# Editing a minibinder against phosphoglycolate phosphatase

The target is a bacterial phosphoglycolate phosphatase: MGYKAVIFDLDGTLLDTIGDLADSMNAVLERNRFKAHPVQSYKFFVGDGMKNLALRALPEAARDEDTILRIAAEMEREYGAKWDNKTEPYEGIMQTLARLAEMKVKMNVLSNKPHKFTTVMVEKYFKGIKFEYVIGASDTFIKKPDPAAALYIASGLGIPVSGFIYAGDTNTDMATARNAKMFAAGVSWGFRPVSELIGAGADIIIQKPAEILNFFENA

The starting minibinder is: MSEEERRRARQIAQLRRLGQAIEEEYPDDEEVRELVEELEKATSFKEALEIYKRLEKVVEELEQQ

The predicted pose of the binder on its target:
Amino acid sequence: MGYKAVIFDLDGTLLDTIGDLADSMNAVLERNRFKAHPVQSYKFFVGDGMKNLALRALPEAARDEDTILRIAAEMEREYGAKWDNKTEPYEGIMQTLARLAEMKVKMNVLSNKPHKFTTVMVEKYFKGIKFEYVIGASDTFIKKPDPAAALYIASGLGIPVSGFIYAGDTNTDMATARNAKMFAAGVSWGFRPVSELIGAGADIIIQKPAEILNFFENA
Amino acid sequence: MSEEERRRARQIAQLRRLGQAIEEEYPDDEEVRELVEELEKATSFKEALEIYKRLEKVVEELEQQ
């Protein structure tokens, strides 16, 4: 049985969001008299939800629960004003998604980014592309690497997990794919290094978005 | 061979292919060449991954000049 569907992560996979995430959190940190970080540091802070982003950005001495929750809430508000300033699809993504649509591949988005941002960003950047499921972080599912949302997508489409490619750029994505028993495609253009992706269980590394088409073009 | 053993073998093979691609990009760098050679000889996943991590650091340094 061949592959019929793909689940994509959003940040670091479909969209290069690091500039807007960094600008937003740095604004919050500076307003609260905490040290800002170089943009590239945020590639290691992002991927596990807003609370963990805030925790990782805060100095160790300020990581009490109340401060983490307050900074995370401020970040969510700040990002609400900044999420589309620098954000763009990665090179080759738009063409790849269009080609997958022509091939009738069932495309889905699963992100630990809050659901409200996930949906509005997919709507803005991927107009004309049909995604079957677009799922961000909410109370409905435990966040990645728990496989619940990925399994929900497979059940909803009536496609066995063996028919899915899971494409992502972090160890959390690779763990999600393994936990869901889906094929794990680590993307090298995103936030985390190739060695992290392979160490976390990637079945393959793809270096350009168009390489994902190879899973769906075989006879 | 178990499913896990087959998966690890594929991962080692992939690390080797990725290392060869780096060597093609930096064909005259001796440290790259030496690390790719070590990677070809690695027999466990843990060993191969550690060598590849060192290769990643060398590439970072080369790209920073």

Every structure and outcome here is a computed prediction; nothing was measured.

## Round 1: A21→Q

Does A21→Q leave predicted binding unchanged? No, it goes up. Alanine at this spot in the binder's first helix makes no steady target contact. The longer, polar glutamine reaches the target's loop residue Q207 and forms a hydrogen bond, which probably explains the gain. This variant becomes the parent, the design that further edits build on.

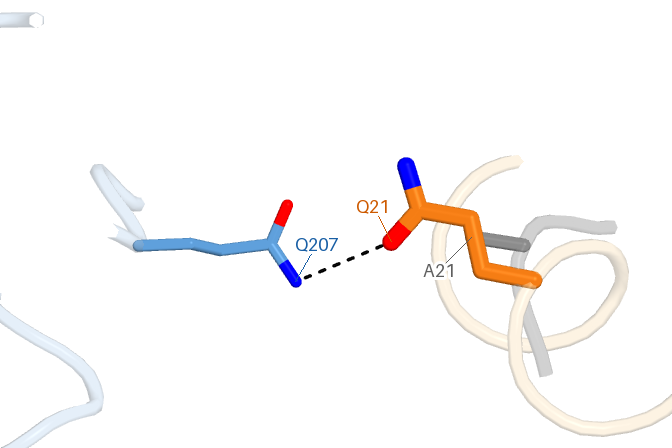
A21→Q beside target Q207, with the old side chain gray, the new one orange and the target blue. The close-ups each come from a single predicted structure, whose polar contacts are dashed; a bond that most other predictions lack is treated as absent in the text.

## Round 2: R7→E

Is the R7→E variant predicted to be the better binder? No, it is predicted worse, so the parent stays. In helix 1, arginine sits near the target's similarly charged R178, but forms a salt bridge with D203, touches G201 and hydrogen-bonds to its backbone. Glutamate pairs with R178 instead, loses G201 and brings negative charge close to D203, apparently a poor trade.

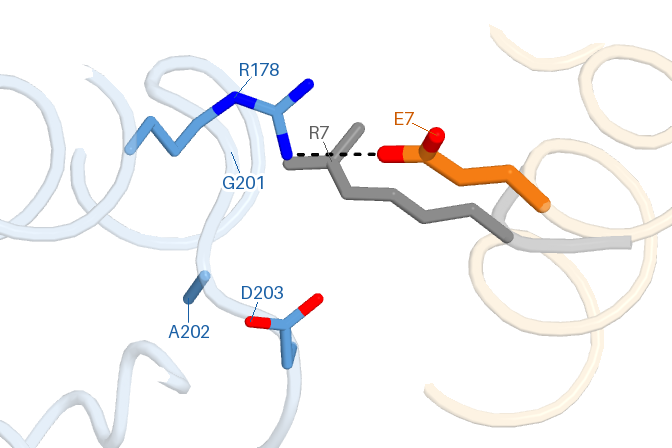
R7→E with target R178, G201, A202 and D203.

## Round 3: Q14→N and K53→I

What's the likely effect of Q14→N with K53→I? Likely a large loss in binding, and neither is kept. In helix 1, Q14 lies against the target strand at I204 and I205, hydrogen-bonding to the I205 backbone. The shorter asparagine keeps I204 but bonds to the D203 backbone instead. In helix 3, position 53 touches target S195 either way. The two effects can't be separated.

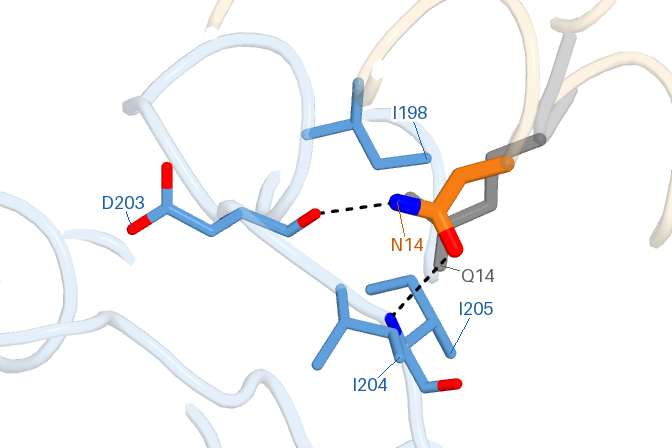
Q14→N with target I198, D203, I204 and I205.

## Round 4: R7→K and L15→G

Would adopting R7→K and L15→G improve on the parent? No, the prediction is a large setback. Lysine preserves the contacts with target G201 and D203. Further along helix 1, leucine rests on target I198, which glycine hardly reaches, and binder Q11 loses I198 too. Glycine also tends to destabilize helices, making it the likelier culprit, though it isn't tested alone.

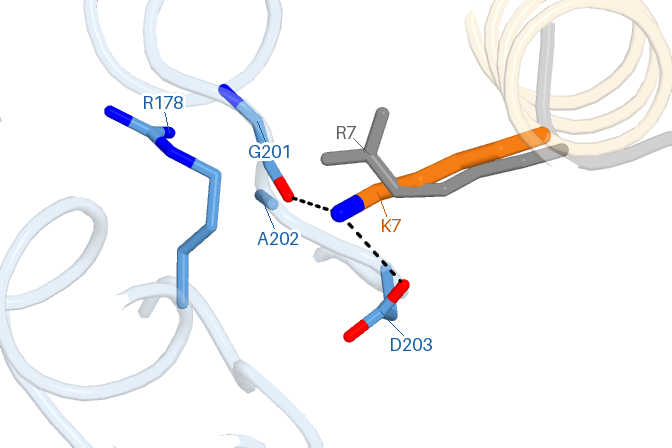
R7→K with target R178, G201, A202 and D203.

## Round 5: Q14→I

Does Q14→I leave predicted binding unchanged? Yes, essentially, and the parent keeps Q14. Isoleucine gives up target I204 and the backbone hydrogen bond to I205, but still leans on I205. Hydrophobic contact may make up the difference.

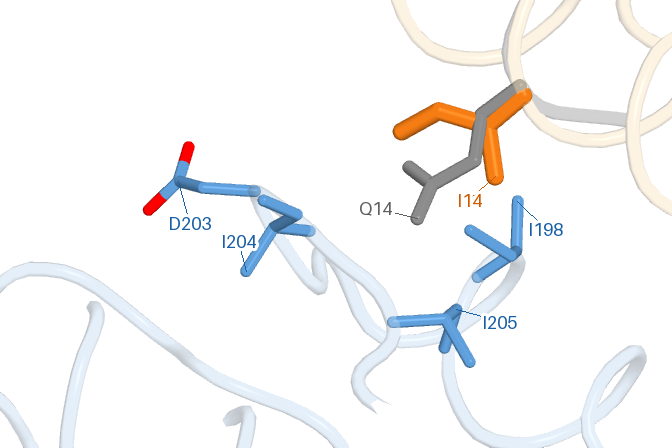
Q14→I with target I198, D203, I204 and I205.

## Round 6: L15→E

Is the L15→E variant predicted to bind better? No, worse, and it is dropped. Glutamate still touches target I198, but a charged carboxylate is probably a poorer partner than leucine for that hydrophobic side chain.

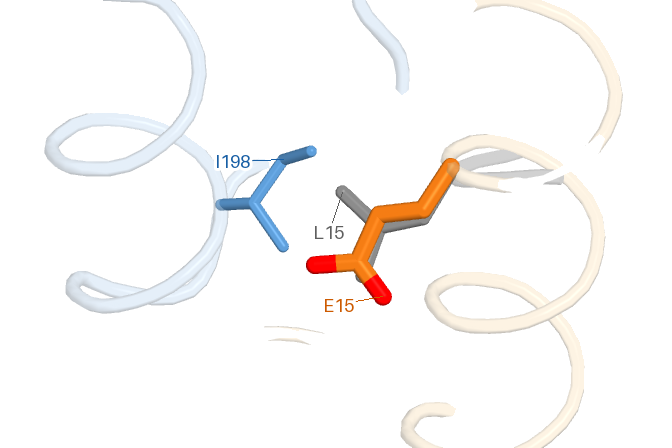
L15→E beside target I198.

## Round 7: E4→Q and L15→F

What are E4→Q and L15→F likely to do? Predicted binding falls sharply, so both are discarded. Neutralizing E4, early in helix 1, removes a salt bridge to target R178. Phenylalanine keeps contact with target I198, but binder Q11 loses its hydrogen bond to the target's A202 backbone. The lost charge pair, the bulky ring or both could be responsible.

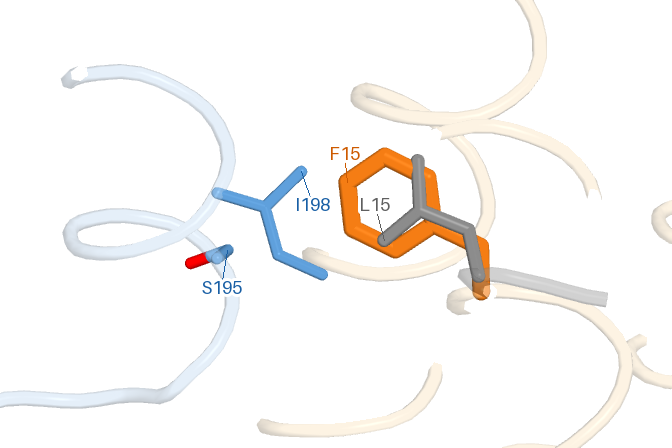
L15→F with target S195 and I198.

## Round 8: F45→N

Would swapping the parent for the F45→N variant help? No, it is a predicted setback. Phenylalanine reaches from helix 3 to cover target I198, while the small, polar asparagine finds no lasting contact. Binder L49 picks up I198, but seemingly can't replace the ring.

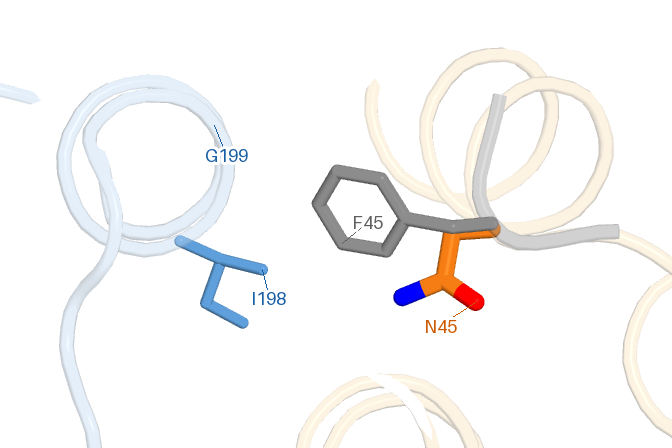
F45→N with target I198 and G199.

## Round 9: Q11→M and L49→H

Do Q11→M and L49→H leave predicted binding unchanged? Yes, roughly, so the parent stands. In helix 1, methionine keeps target I198 and trades glutamine's bond to the A202 backbone for contact with D203 and I204. In helix 3, histidine retains leucine's contact with target S195, adding a hydrogen bond to its backbone and contact with I198. Binder R7 loses its salt bridge, so gains and losses may cancel.

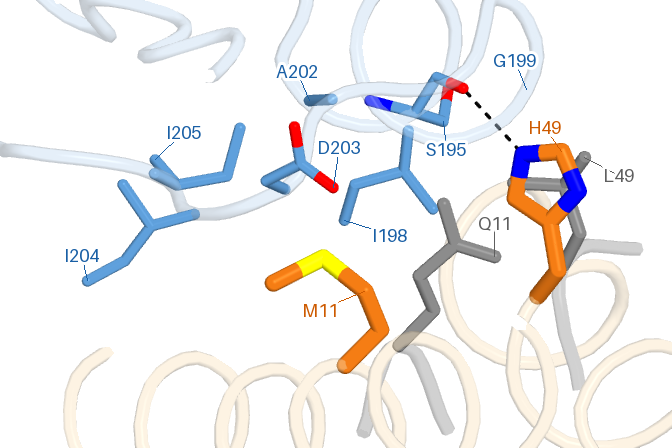
Q11→M and L49→H with target residues including S195, I198, A202, D203 and I204.

## Round 10: L15→I and L18→V

Are L15→I and L18→V predicted to make a better binder? No, a far worse one, and both leucines stay. These helix 1 positions still touch target I198 and I205 respectively, although binder Q11 loses I198. The contacts hardly explain so large a drop. Both new side chains branch close to the backbone, which may suit the helix less well.

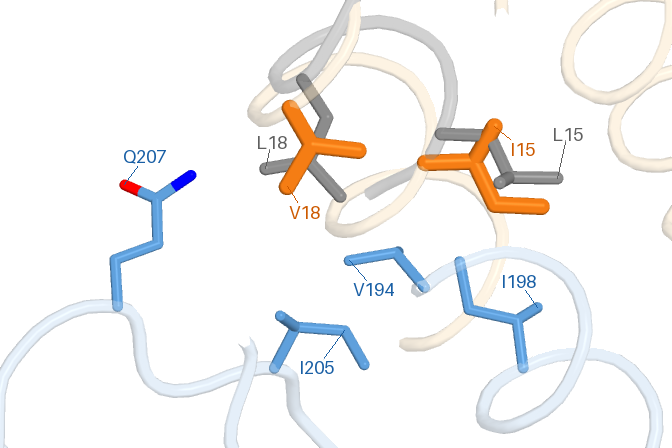
L18→V and L15→I with target V194, I198, I205 and Q207.

## Round 11: E56→L

What's the likely effect of E56→L? Likely a large loss in binding, so E56 stays. From helix 3, glutamate hydrogen-bonds to the backbone of target V194 and S195, and to the S195 side chain. These residues begin a helix, where exposed backbone NH groups welcome a carboxylate. Leucine's side chain can't make such bonds, a plausible cause, but the variant's placement is too uncertain to describe its contacts.

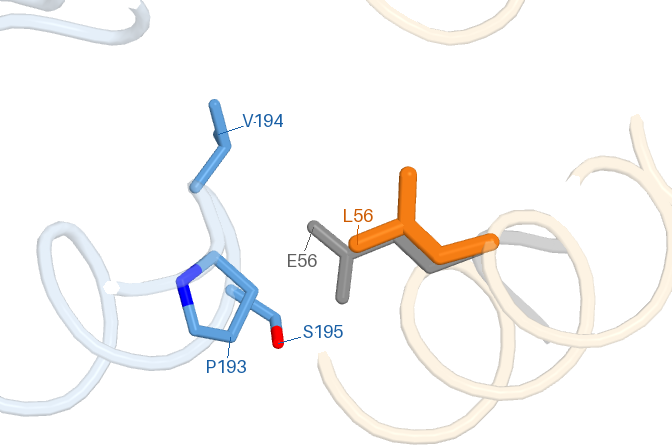
E56→L laid onto the parent's pose, with target P193, V194 and S195.

## Round 12: L18→N

Would L18→N improve on the parent? No, a large setback is predicted. Leucine sits against target I205, whereas asparagine only grazes V194, I198 and I205. Binder Q11 and Q14 also lose their original bonds to the target backbone, suggesting that L18 helps seat helix 1.

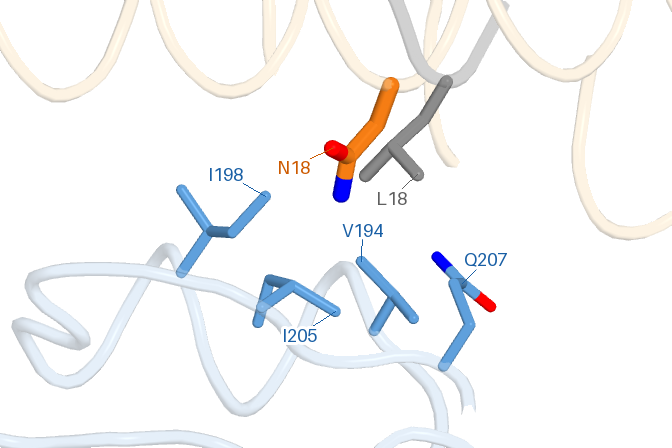
L18→N with target V194, I198, I205 and Q207.

## Round 13: R7→Y and L15→P

Do R7→Y and L15→P leave predicted binding unchanged? No, it drops steeply, and neither is kept. Tyrosine loses arginine's hold on target G201 and D203, and proline loses leucine's contact with I198. Proline may also distort helix 1, though its share of the damage is unknown.

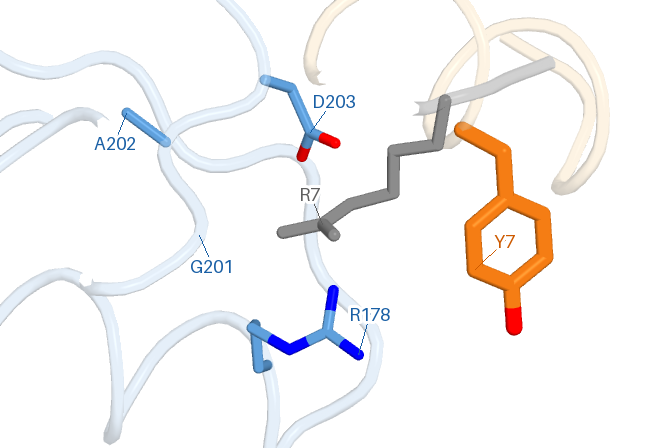
R7→Y with target R178, G201, A202 and D203.

## Round 14: Y52→W and K53→T

Is the variant with Y52→W and K53→T predicted to bind better? No, worse, so the parent remains. In helix 3, tryptophan covers target V194 and S195 as tyrosine does, while threonine keeps little of lysine's contact with S195. Binder R7 also lets go of target G201. Either the larger ring or the shorter side chain could disturb the fit.

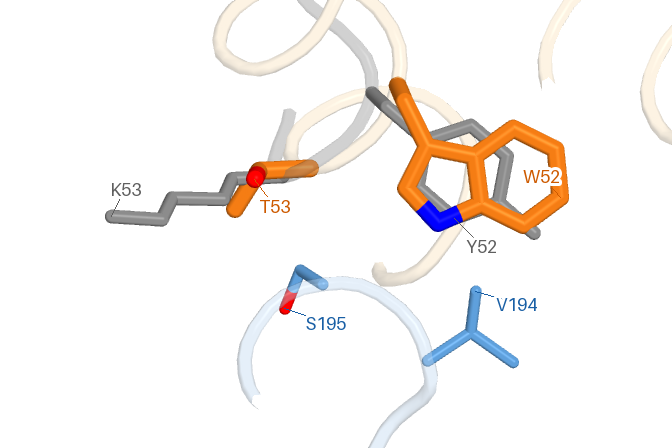
Y52→W and K53→T with target V194 and S195.

## Round 15: L15→M and D29→S

What's the likely effect of L15→M with D29→S? Likely a gain in binding, and both are kept. Methionine touches target I198 as leucine does, and binder loop position 29 has no steady target contact before or after. The contacts don't explain the gain. Flexible, hydrophobic methionine may fit more comfortably, but neither edit is tested alone.

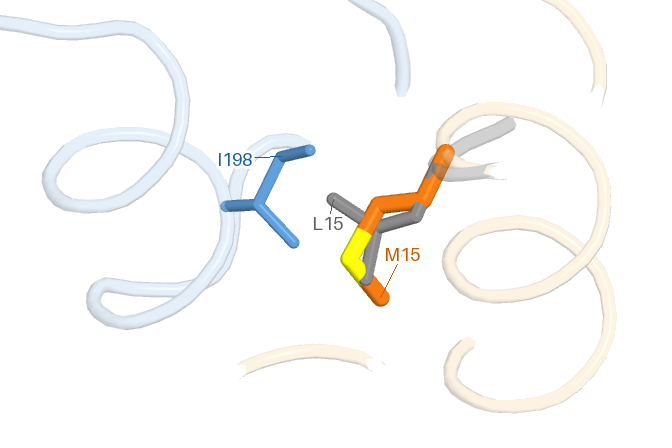
L15→M beside target I198.

## The resulting design

The best design carries A21→Q, L15→M and D29→S, and is predicted to bind far better than the start, with a confidently modelled interface.

Its sequence is: MSEEERRRARQIAQMRRLGQQIEEEYPDSEEVRELVEELEKATSFKEALEIYKRLEKVVEELEQQ

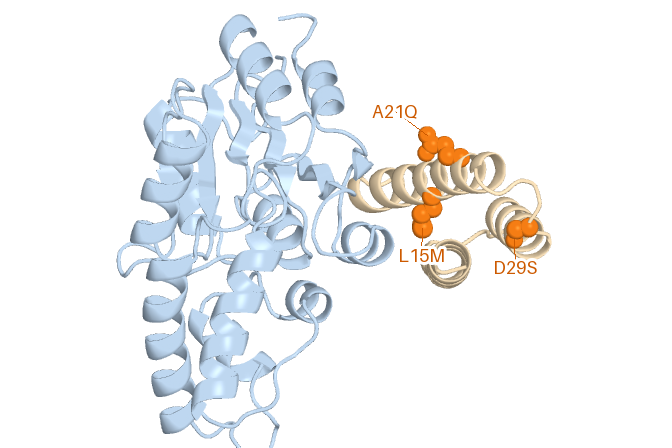
The whole complex, with the target pale blue, the binder pale orange and side chains that differ from the start as orange spheres.

## What this target wants

The predictions favor hydrophobic cover for target I198 and I205, supplied by binder M15, F45 and L18. Around that patch they favor polar partners: binder E56 for the helix start at target V194 and S195, with binder Y52 and K53 alongside, and binder Q21 for target Q207. At binder position 7, arginine fares better than glutamate. There is some freedom too, since isoleucine is tolerated at binder position 14, as is the pair M11 and H49.

They argue against charge at binder position 15, asparagine at 18 or 45, and leucine at 56. Glycine, proline, phenylalanine and isoleucine at 15 also look risky, though each appears only alongside another edit.